# Substitutions in a minibinder against an Aspergillus thioesterase domain-containing protein

The target is a thioesterase domain-containing protein from Aspergillus, or possibly one domain of it.

Target sequence: MAPPDIALKKRRTRSDYLYHQVHRTRWFDNDMYAHLNNTVYATLFDSIINTYLITHCGMDPFSINNSSPSPTPPSPSSPSSSLTATTTTTTTTPSPSPSTPASQVGIMVNSYCDYFASVSFPDILDLGLRVTKLGSSSVTYEVGVFKQGEEQVKVVGGYTHVFVERGSMRPTREGMEGVVRRGLEGLLVKDNVVGGGGGGSDAAGAASAAGTGRGRAKL

Starting binder sequence: MKEFNDYQIYELGKIAETILEVVERDDLDLDDDIPLANPYGGVSLTLKEQKEIFKKRKKLKKEEENQ

Here is the predicted structure of the unmutated complex.
């Protein structure tokens, strides 16, 4: 881990992230030093990542319980002159096609957190999410934590998921499901930063990862 | 490394195999000394410990086949 990586992280802005979530801090989020407890950041990262997986990647964390897998989402499609509480779901949602129980889950295998400045109750936080590496069965996210009203990033953290079949807990030969990959590609950083060069490397990265993507060679 | 009984080696070894396979397949650059989450247990193991458990599980399977 080179010192320049930390210097780049300190200069993150909200526009470096492709998905955003607001978190209102709570009294219990502070530790005894009146700063946000470090364990709270782990819960915030987990929350924004899983929210994205559920809403944009077709993941259904409740399918293993499977008595009422999801509530009918409200639809804005019905014009109504008085009350629009009636919903009509006419969209073909991608989630119901496989009623198979063999969906994939993400296992967290790595995380880190770089703290540049503190936040505390009653701050309102803006969280930003992006993907920095997308492998065949894995994804590495980055989360930026900002304080509303201030431009400077306060915390940058990372998170690595490995996707496996729910029953076996094994990766598949094909890697993550297509709907998951496509959703995560929507967060993959375009290479417009210094030293990063441009490119939609997500699909090319998967192909080239087989050639250049040796893990740690020292086993 | 922590001492685990044979049952623990079998269970932890399942996850160790998965992690090691994906680390290799996707060329993940993980720190050998940083503990990884274990989704089935409260035990956090480093990548180095995952390698050791994988080897021990493999050895135990061979010993059971020979008896």
């Amino acid at each position: 881990m080179a010192p320049p990586d930390i210097a780049l992280k300190k200069r993150r802005t909200r526009s470096d992230y492709l998905y955003h979530q607001v978190h209102r801090t709570r009294w219990f989020d502070n530790d005894m030093y009146a700063h946000l407890n470090n364990t709270v950041y782990a819960t915030l990262f987990d929350s924004i990542i899983n929210t994205y997986l559920i809403t944009h990647c077709g993941m259904d964390p409740f399918s293993i319980n499977n008595s009422s897998p999801s509530p009918t989402p409200p639809s804005p499609s019905s014009p109504s002159s008085s009350l629009t509480a009636t919903t009509t779901t006419t969209t073909t949602t991608p989630s119901p096609s496989p009623s198979t129980p063999a969906s994939q889950v993400g296992i967290m295998v790595n995380s880190y957190c770089d703290y540049f400045a503190s936040v505390s109750f009653p701050d309102i936080l803006d969280l930003g999410l992006r993907v920095t590496k997308l492998g065949s069965s894995s994804v590495t996210y980055e989360v930026g934590v900002f304080k509303q009203g201030e431009e400077q990033v306060k915390v940058v953290g990372g998170y690595t998921h490995v996707f496996v079949e729910r029953g076996s807990m094994r990766p598949t030969r094909e890697g993550m499901e297509g709907v998951v990959r496509r959703g995560l590609e929507g967060l993959l950083v375009k290479d417009n930063v210094v030293g990063g060069g441009g490119g939609g490397s997500d699909a090319a990265g998967a192909a080239s990862a087989a050639g250049t993507g040796r893990g740690r060679a020292k086993l | 490394m922590k001492e685990f009984n044979d049952y623990q080696i079998y269970e932890l070894g399942k996850i160790a195999e998965t992690i090691l396979e994906v680390v290799e397949r996707d060329d993940l650059d993980l720190d050998d000394d940083i503990p990884l989450a274990n989704p089935y247990g409260g035990v956090s193991l480093t990548l180095k410990e995952q390698k050791e458990i994988f080897k021990k599980r493999k050895k135990l399977k061979k010993e059971e086949e020979n008896q």

All structures and outcomes here are computed predictions about the interface, not measurements.

## The first helix and the strand

Is the Thr18Leu, Arg25Tyr and Asp29Glu variant predicted to bind less or more avidly than the starting design?

Far less avidly, so the start remains the template, the best design so far. Binder Thr18 hydrogen-bonds to target Arg170 and the Met169 backbone, and binder Arg25 to target Ser137 and the Thr172 backbone (throughout, residues numbered above 100 are the target's). Asp29 has no lasting contact. Leucine lacks threonine's hydroxyl, a plausible cost, but the variant cannot be placed reliably on the target.

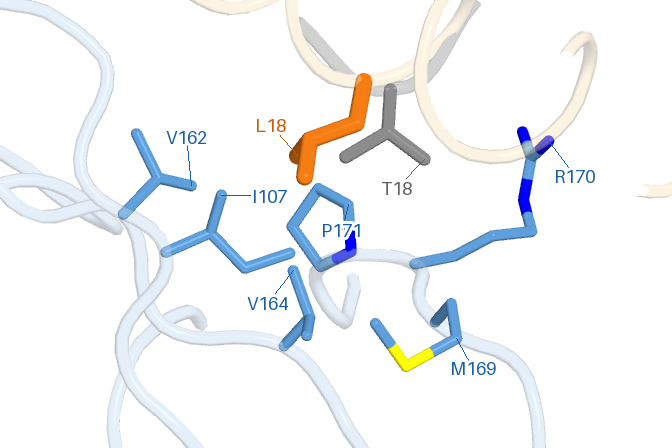
Thr18Leu near target Met169, Arg170 and Pro171, with the old side chain gray, the new one orange and target residues blue. Throughout, dashed lines are the polar contacts of just the one model drawn; some don't hold up in repeat predictions, and the text doesn't count them.

Is the combination of Ile15Met, Asp27Gly and Ala37Asn favourable for predicted binding?

Yes, favourable, and it becomes the template. Helix residue Met15 keeps the contact with Met169 and also reaches Ile107. On the strand, where alanine rested against Met108, Asn37 hydrogen-bonds to that residue's backbone and pairs backbone to backbone with Val109. These gains seem to outweigh the backbone bonds to Lys133 lost at positions 26 and 27.

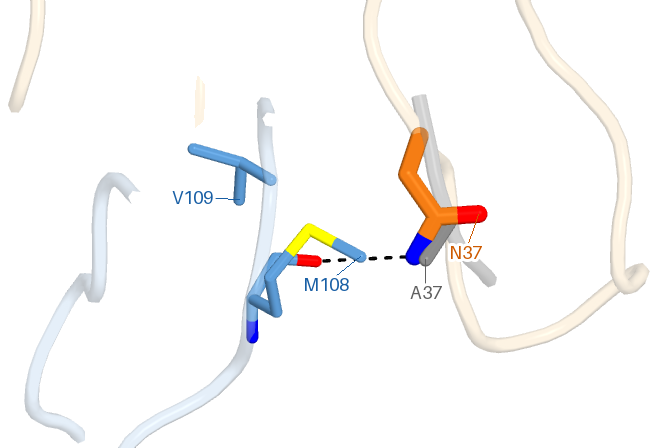
Ala37Asn beside target Met108 and Val109.

If I introduce Glu21Arg, Leu28Met and Asp32Pro, does predicted binding go down?

Yes, it drops. Arg21 still lies against Pro171 but forfeits glutamate's salt bridge with Arg170, and the like charges may repel. In the loop, Met28 keeps Ser138 but leaves Lys133, while position 32 had little contact to lose. The binder shifts, also breaking Thr18's bond to Arg170.

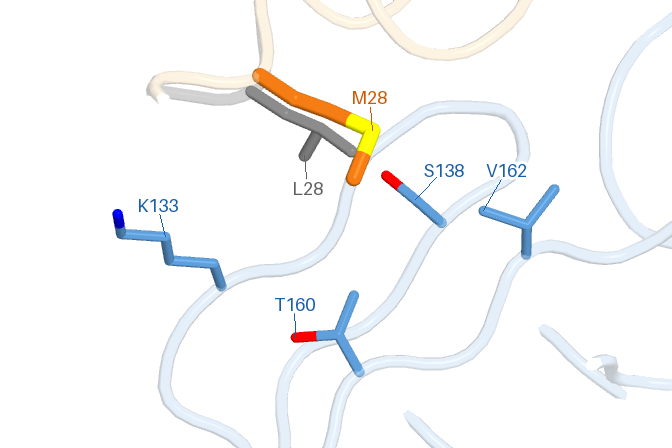
Leu28Met among target Lys133, Ser138, Thr160 and Val162.

## The loops and the helix's polar contacts

With Leu30Ile, Asp32Ala and Tyr40Leu, is the binder expected to hold less or more avidly than the template?

About equally avidly, and the template stays. Ile30 settles against Asn110, Ala32 grazes Val109, and Leu40 loses tyrosine's contact with Met169. As the binder shifts, new backbone bonds from Asp31 and Asp33 to Asn110 and Val109 may compensate for the loss of Asn37's hydrogen bonds.

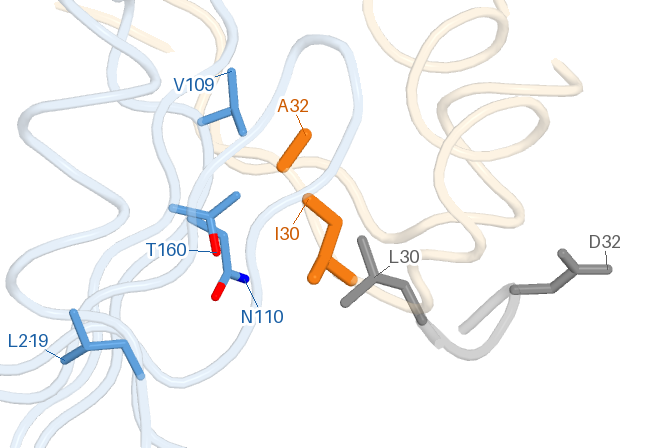
Leu30Ile and Asp32Ala with target Val109, Asn110, Thr160 and Leu219.

Could you say whether Glu21Arg with Arg25Lys is favourable for modelled binding?

No, unfavourable. Position 21 again loses its salt bridge, and the binder moves so that Glu17 also parts from Arg170. Lys25 keeps arginine's charge but makes neither of its hydrogen bonds, to Ser137 and Thr172, suggesting that this site needs more than a positive charge.

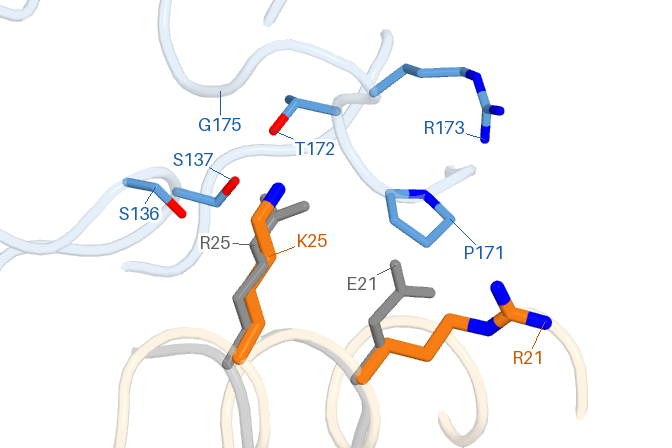
Arg25Lys and Glu21Arg near target Ser136, Ser137, Pro171 and Thr172, with the old binder overlaid on the new pose.

Does predicted binding fall with Val22Tyr and Asp26Leu?

Yes, steeply, and no dependable bound arrangement emerges. In the template, Val22 nestles among Ser137, Val162 and Pro171, while Asp26 hydrogen-bonds to the backbones of Ser136, Ser137 and Ser138 and to the Ser138 side chain. Tyrosine is probably too bulky, and leucine cannot accept hydrogen bonds as a carboxylate does. Either could be responsible.

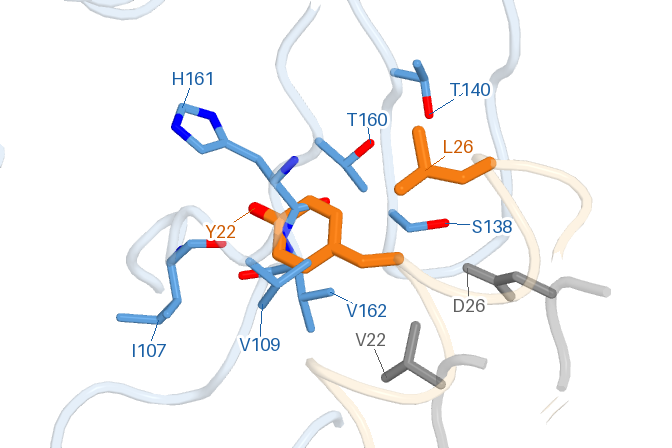
Asp26Leu and Val22Tyr, laid onto the earlier pose, near target Val109, Ser138, Thr160 and Val162.

## Contacts with the target's strand and loops

Would Met15Glu, Asn37Pro and Leu47Lys make modelled binding less or more avid?

Far less avid, with no convincing placement on the target. Glutamate would put a charge where Met15 meets the nonpolar Ile107 and Met169. Proline lacks both asparagine's side-chain amide and the backbone NH used in strand pairing. Leu47, in the second helix, has no regular target contact, so any effect there may be indirect.

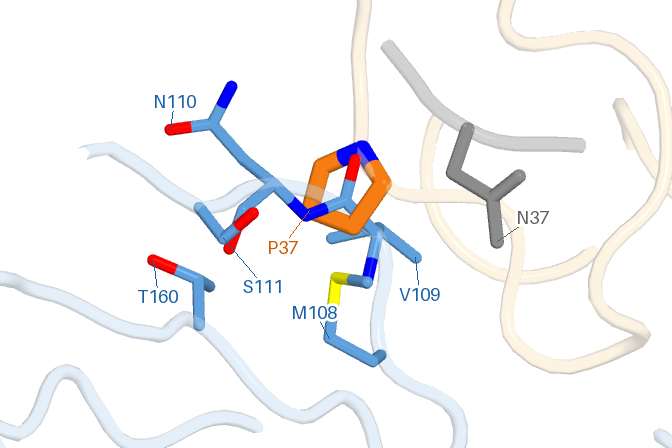
Asn37Pro, laid onto the earlier pose, beside target Met108, Val109 and Asn110.

Are Glu17Asp, Glu21Trp and Asn37Ile predicted to favour binding?

No, together they are unfavourable. Asp17 preserves a salt bridge to Arg170, but Trp21 cannot and only leans on Pro171. Ile37 gives up the bonds to Met108 and Val109. In the shifted complex Thr18 also loses its bond to Arg170, so the cost is probably spread over several polar contacts.

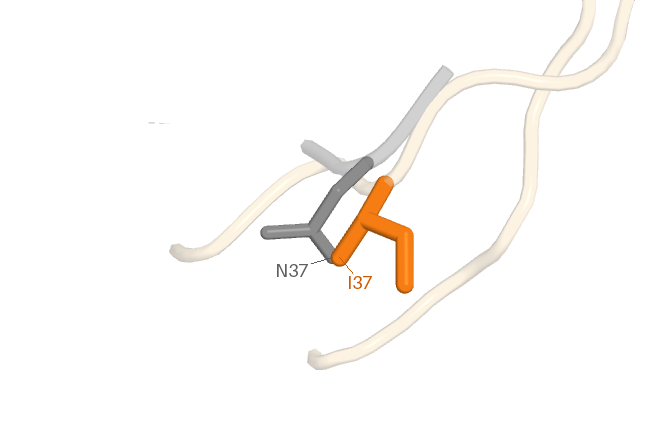
Asn37Ile, with the old binder overlaid on the new pose and no target residue near enough to draw.

So if I introduce Met15Gln, Thr18Ser and Asp26Val, does computed binding go down?

Yes, it drops sharply, and the binder's position becomes uncertain. Valine cannot reproduce Asp26's hydrogen bonds to the three serines. Glutamine is more polar than methionine beside Ile107, and serine offers less surface than threonine to Pro171. This is another heavy loss involving Asp26, though again in company with other substitutions.

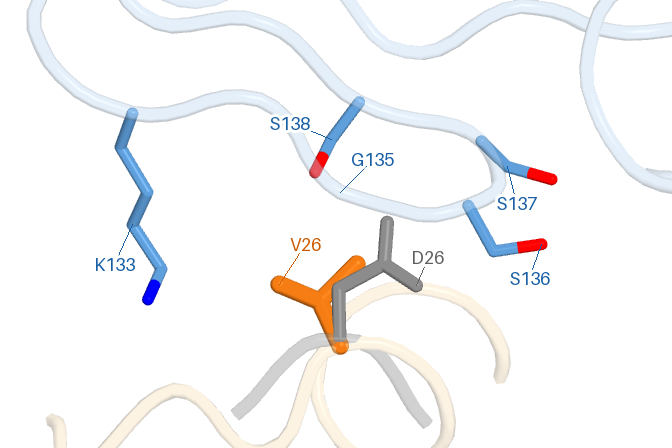
Asp26Val, laid onto the earlier pose, near target Gly135, Ser136, Ser137 and Ser138.

## Around target Arg170 and Val109

Is the Tyr7Glu, Leu12Ile and Lys14Phe variant expected to bind less or more avidly?

More avidly, and all three substitutions enter the template. Lys14 only brushed Ser168, whereas Phe14 lies against Met169 and Arg170, whose long side chains make good partners for an aromatic ring. Positions 7 and 12 have no lasting target contact before or after. Phe14 is thus the likeliest contributor, although this step does not isolate it.

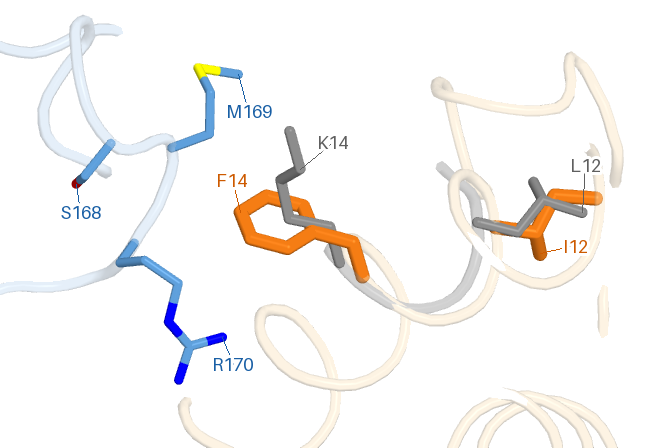
Lys14Phe and Leu12Ile with target Ser168, Met169 and Arg170.

Is Glu17Met with Ile19Leu a favourable change in the prediction?

No, unfavourable. Met17 still rests on Arg170 but forms no salt bridge, and Leu19 meets Val109 as isoleucine did. The lost charge or the different branching at position 19 could matter, and the contacts do not settle which.

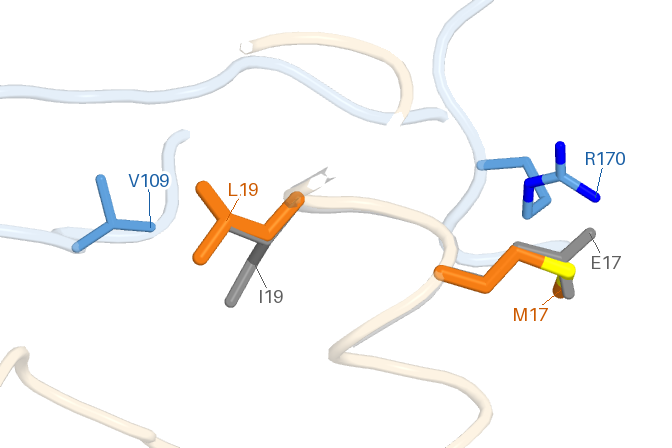
Glu17Met and Ile19Leu with target Arg170 and Val109.

Do Arg25Glu, Leu30Val and Asn37Ser lower predicted binding?

Yes, they do. Glu25 loses arginine's bonds to Ser137 and Thr172, and Val30 loses a faint contact with Asn110. Ser37 keeps the backbone pairing with Val109 but not the bond to Met108, perhaps because its side chain is too short.

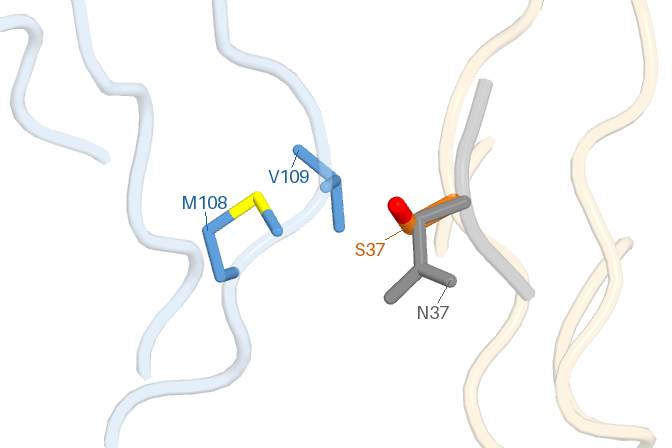
Asn37Ser beside target Met108 and Val109.

With Ile34Val and Leu36Ile, is modelled binding less or more avid?

About equally avid, so neither is kept. Loop position 34 skims Asn110 with either side chain, and strand position 36 trades contact with Asn110 for Val109. These modest hydrophobic exchanges appear to be tolerated.

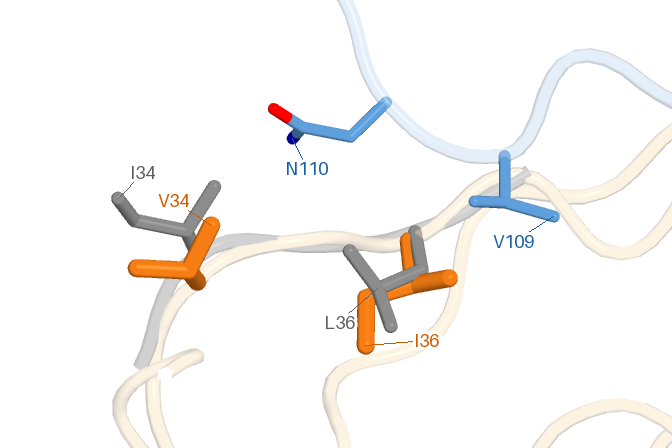
Leu36Ile and Ile34Val near target Val109 and Asn110, with the old binder overlaid on the new pose.

Could you say whether Phe14Met, Glu17Val and Ile19Tyr are favourable for predicted binding?

No, unfavourable. Met14 and Val17 hardly reach Arg170, so both the ring's packing and the salt bridge disappear. Tyr19 still contacts Val109. A looser hold on Met169 and Arg170 is a reasonable explanation, though tyrosine's bulk may contribute.

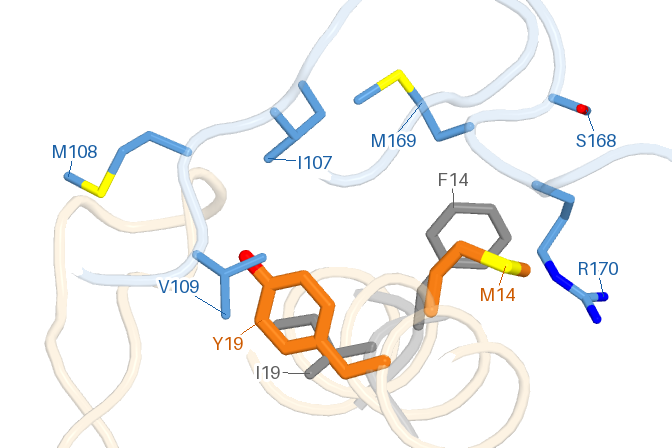
Phe14Met and Ile19Tyr with target Ile107, Val109, Met169 and Arg170.

If I introduce Phe14Tyr, Glu17Gln and Leu36Asn, is binding expected to go down?

No, it holds roughly steady, and the template is unchanged. Tyr14 keeps a ring against Arg170 and hydrogen-bonds to the Ser168 backbone, while Asn36 replaces packing on Asn110 with a hydrogen bond. Gln17 touches Arg170 without a salt bridge, so that bridge seems dispensable, at least alongside these new bonds.

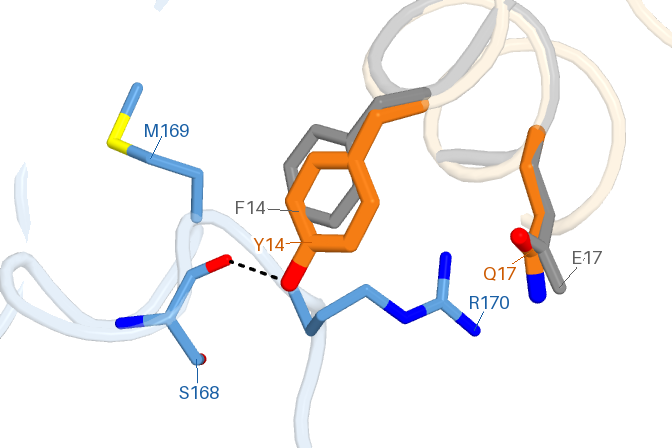
Phe14Tyr and Glu17Gln beside target Ser168, Met169 and Arg170.

## Facing target Thr160 and Val162

Is the Leu30Phe and Ile34Thr variant predicted to bind less or more avidly than the template?

Far more avidly, and it becomes the template. Leu30 scarcely met Asn110, but Phe30 lies across both Asn110 and Thr160. Thr34 remains marginal, Pro35 gains a backbone bond to Asn110, and Tyr40 leaves Met169. The larger ring probably seats the loop on the target's strands, though an indirect contribution from Thr34 is possible.

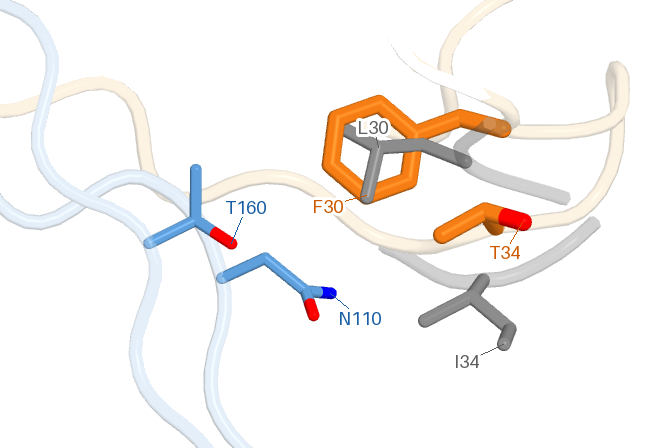
Leu30Phe and Ile34Thr near target Asn110 and Thr160, with the old binder overlaid on the new pose.

Is Val22Leu with Arg57Tyr favourable for computed binding?

No, unfavourable. Leu22 meets Ser137, Val162 and Pro171 as valine did, and Tyr57, in the second helix, gains only a glancing contact with Arg170. The binder shifts, however, separating Glu21 from Arg170 and Pro171, and Met15 from Met169. Leucine's extra length may be nudging the helix out of place.

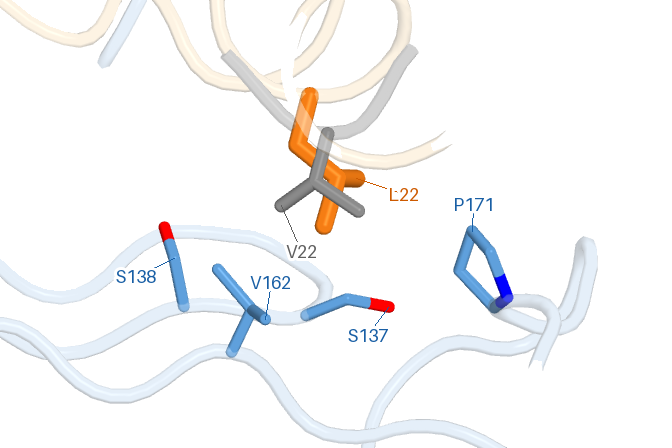
Val22Leu among target Ser137, Ser138, Val162 and Pro171.

And if Val22Leu comes with Asp31Glu and Glu64Leu, does predicted binding go down?

Yes, it drops. Positions 31 and 64 make no consistent target contact in either form. Leu22 keeps valine's neighbours, but Phe14 loses Met169, Thr18 loses Pro171 and Leu28 loses Lys133, despite gains at Asp26 and Gly27. Two setbacks with different companions implicate Leu22, without proving it responsible.

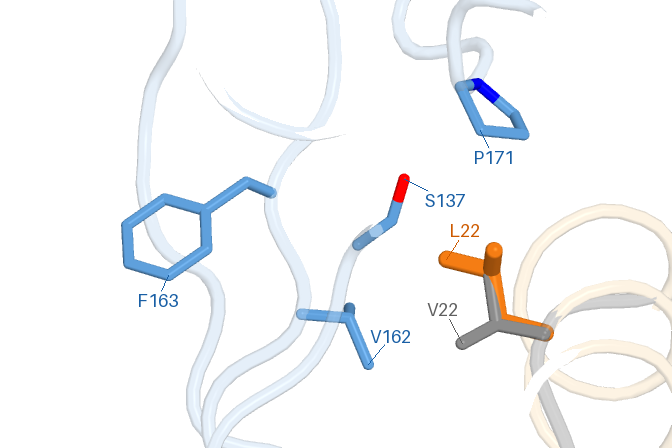
Val22Leu near target Ser137, Val162 and Pro171, with the old binder overlaid on the new pose.

## The whole interface

The best design carries Tyr7Glu, Leu12Ile, Lys14Phe, Ile15Met, Asp27Gly, Leu30Phe, Ile34Thr and Ala37Asn. It is predicted to bind far better than the start, with a confidently modelled interface.

Final binder sequence: MKEFNDEQIYEIGFMAETILEVVERDGLDFDDDTPLNNPYGGVSLTLKEQKEIFKKRKKLKKEEENQ

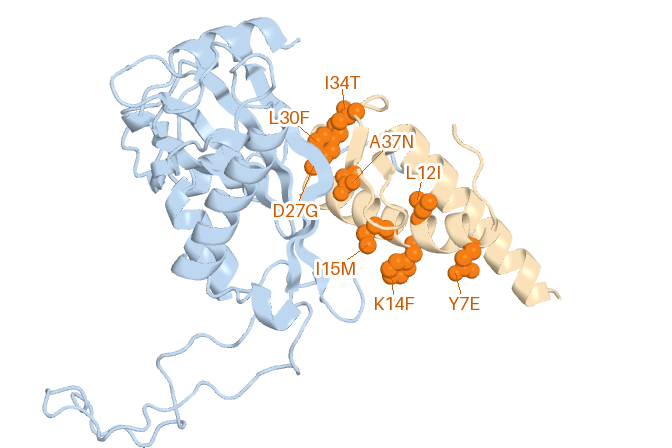
The whole final complex, with the target pale blue, the binder pale orange and side chains that differ from the start as orange spheres.

Since every step combines substitutions, preferences at single positions are inferences. Along the binder's first helix, the predictions favour an aromatic ring at 14 against Arg170, methionine at 15 between Ile107 and Met169, isoleucine at 19 on Val109, and a compact valine at 22. They also favour retaining the helix's polar contacts: Thr18 and an acidic Glu21 for Arg170, Arg25 for the Thr172 backbone, and Asp26 for Ser136 to Ser138. Beyond the helix, they favour phenylalanine at 30 over Asn110 and Thr160, and asparagine at 37 bonding to the backbones of Met108 and Val109. Positions 34 and 36 appear more forgiving.

The predictions argue against hydrophobic replacements for Asp26, larger residues at 22, polar or charged ones at 15, proline or isoleucine at 37, and giving up Thr18, Glu21 or Arg25.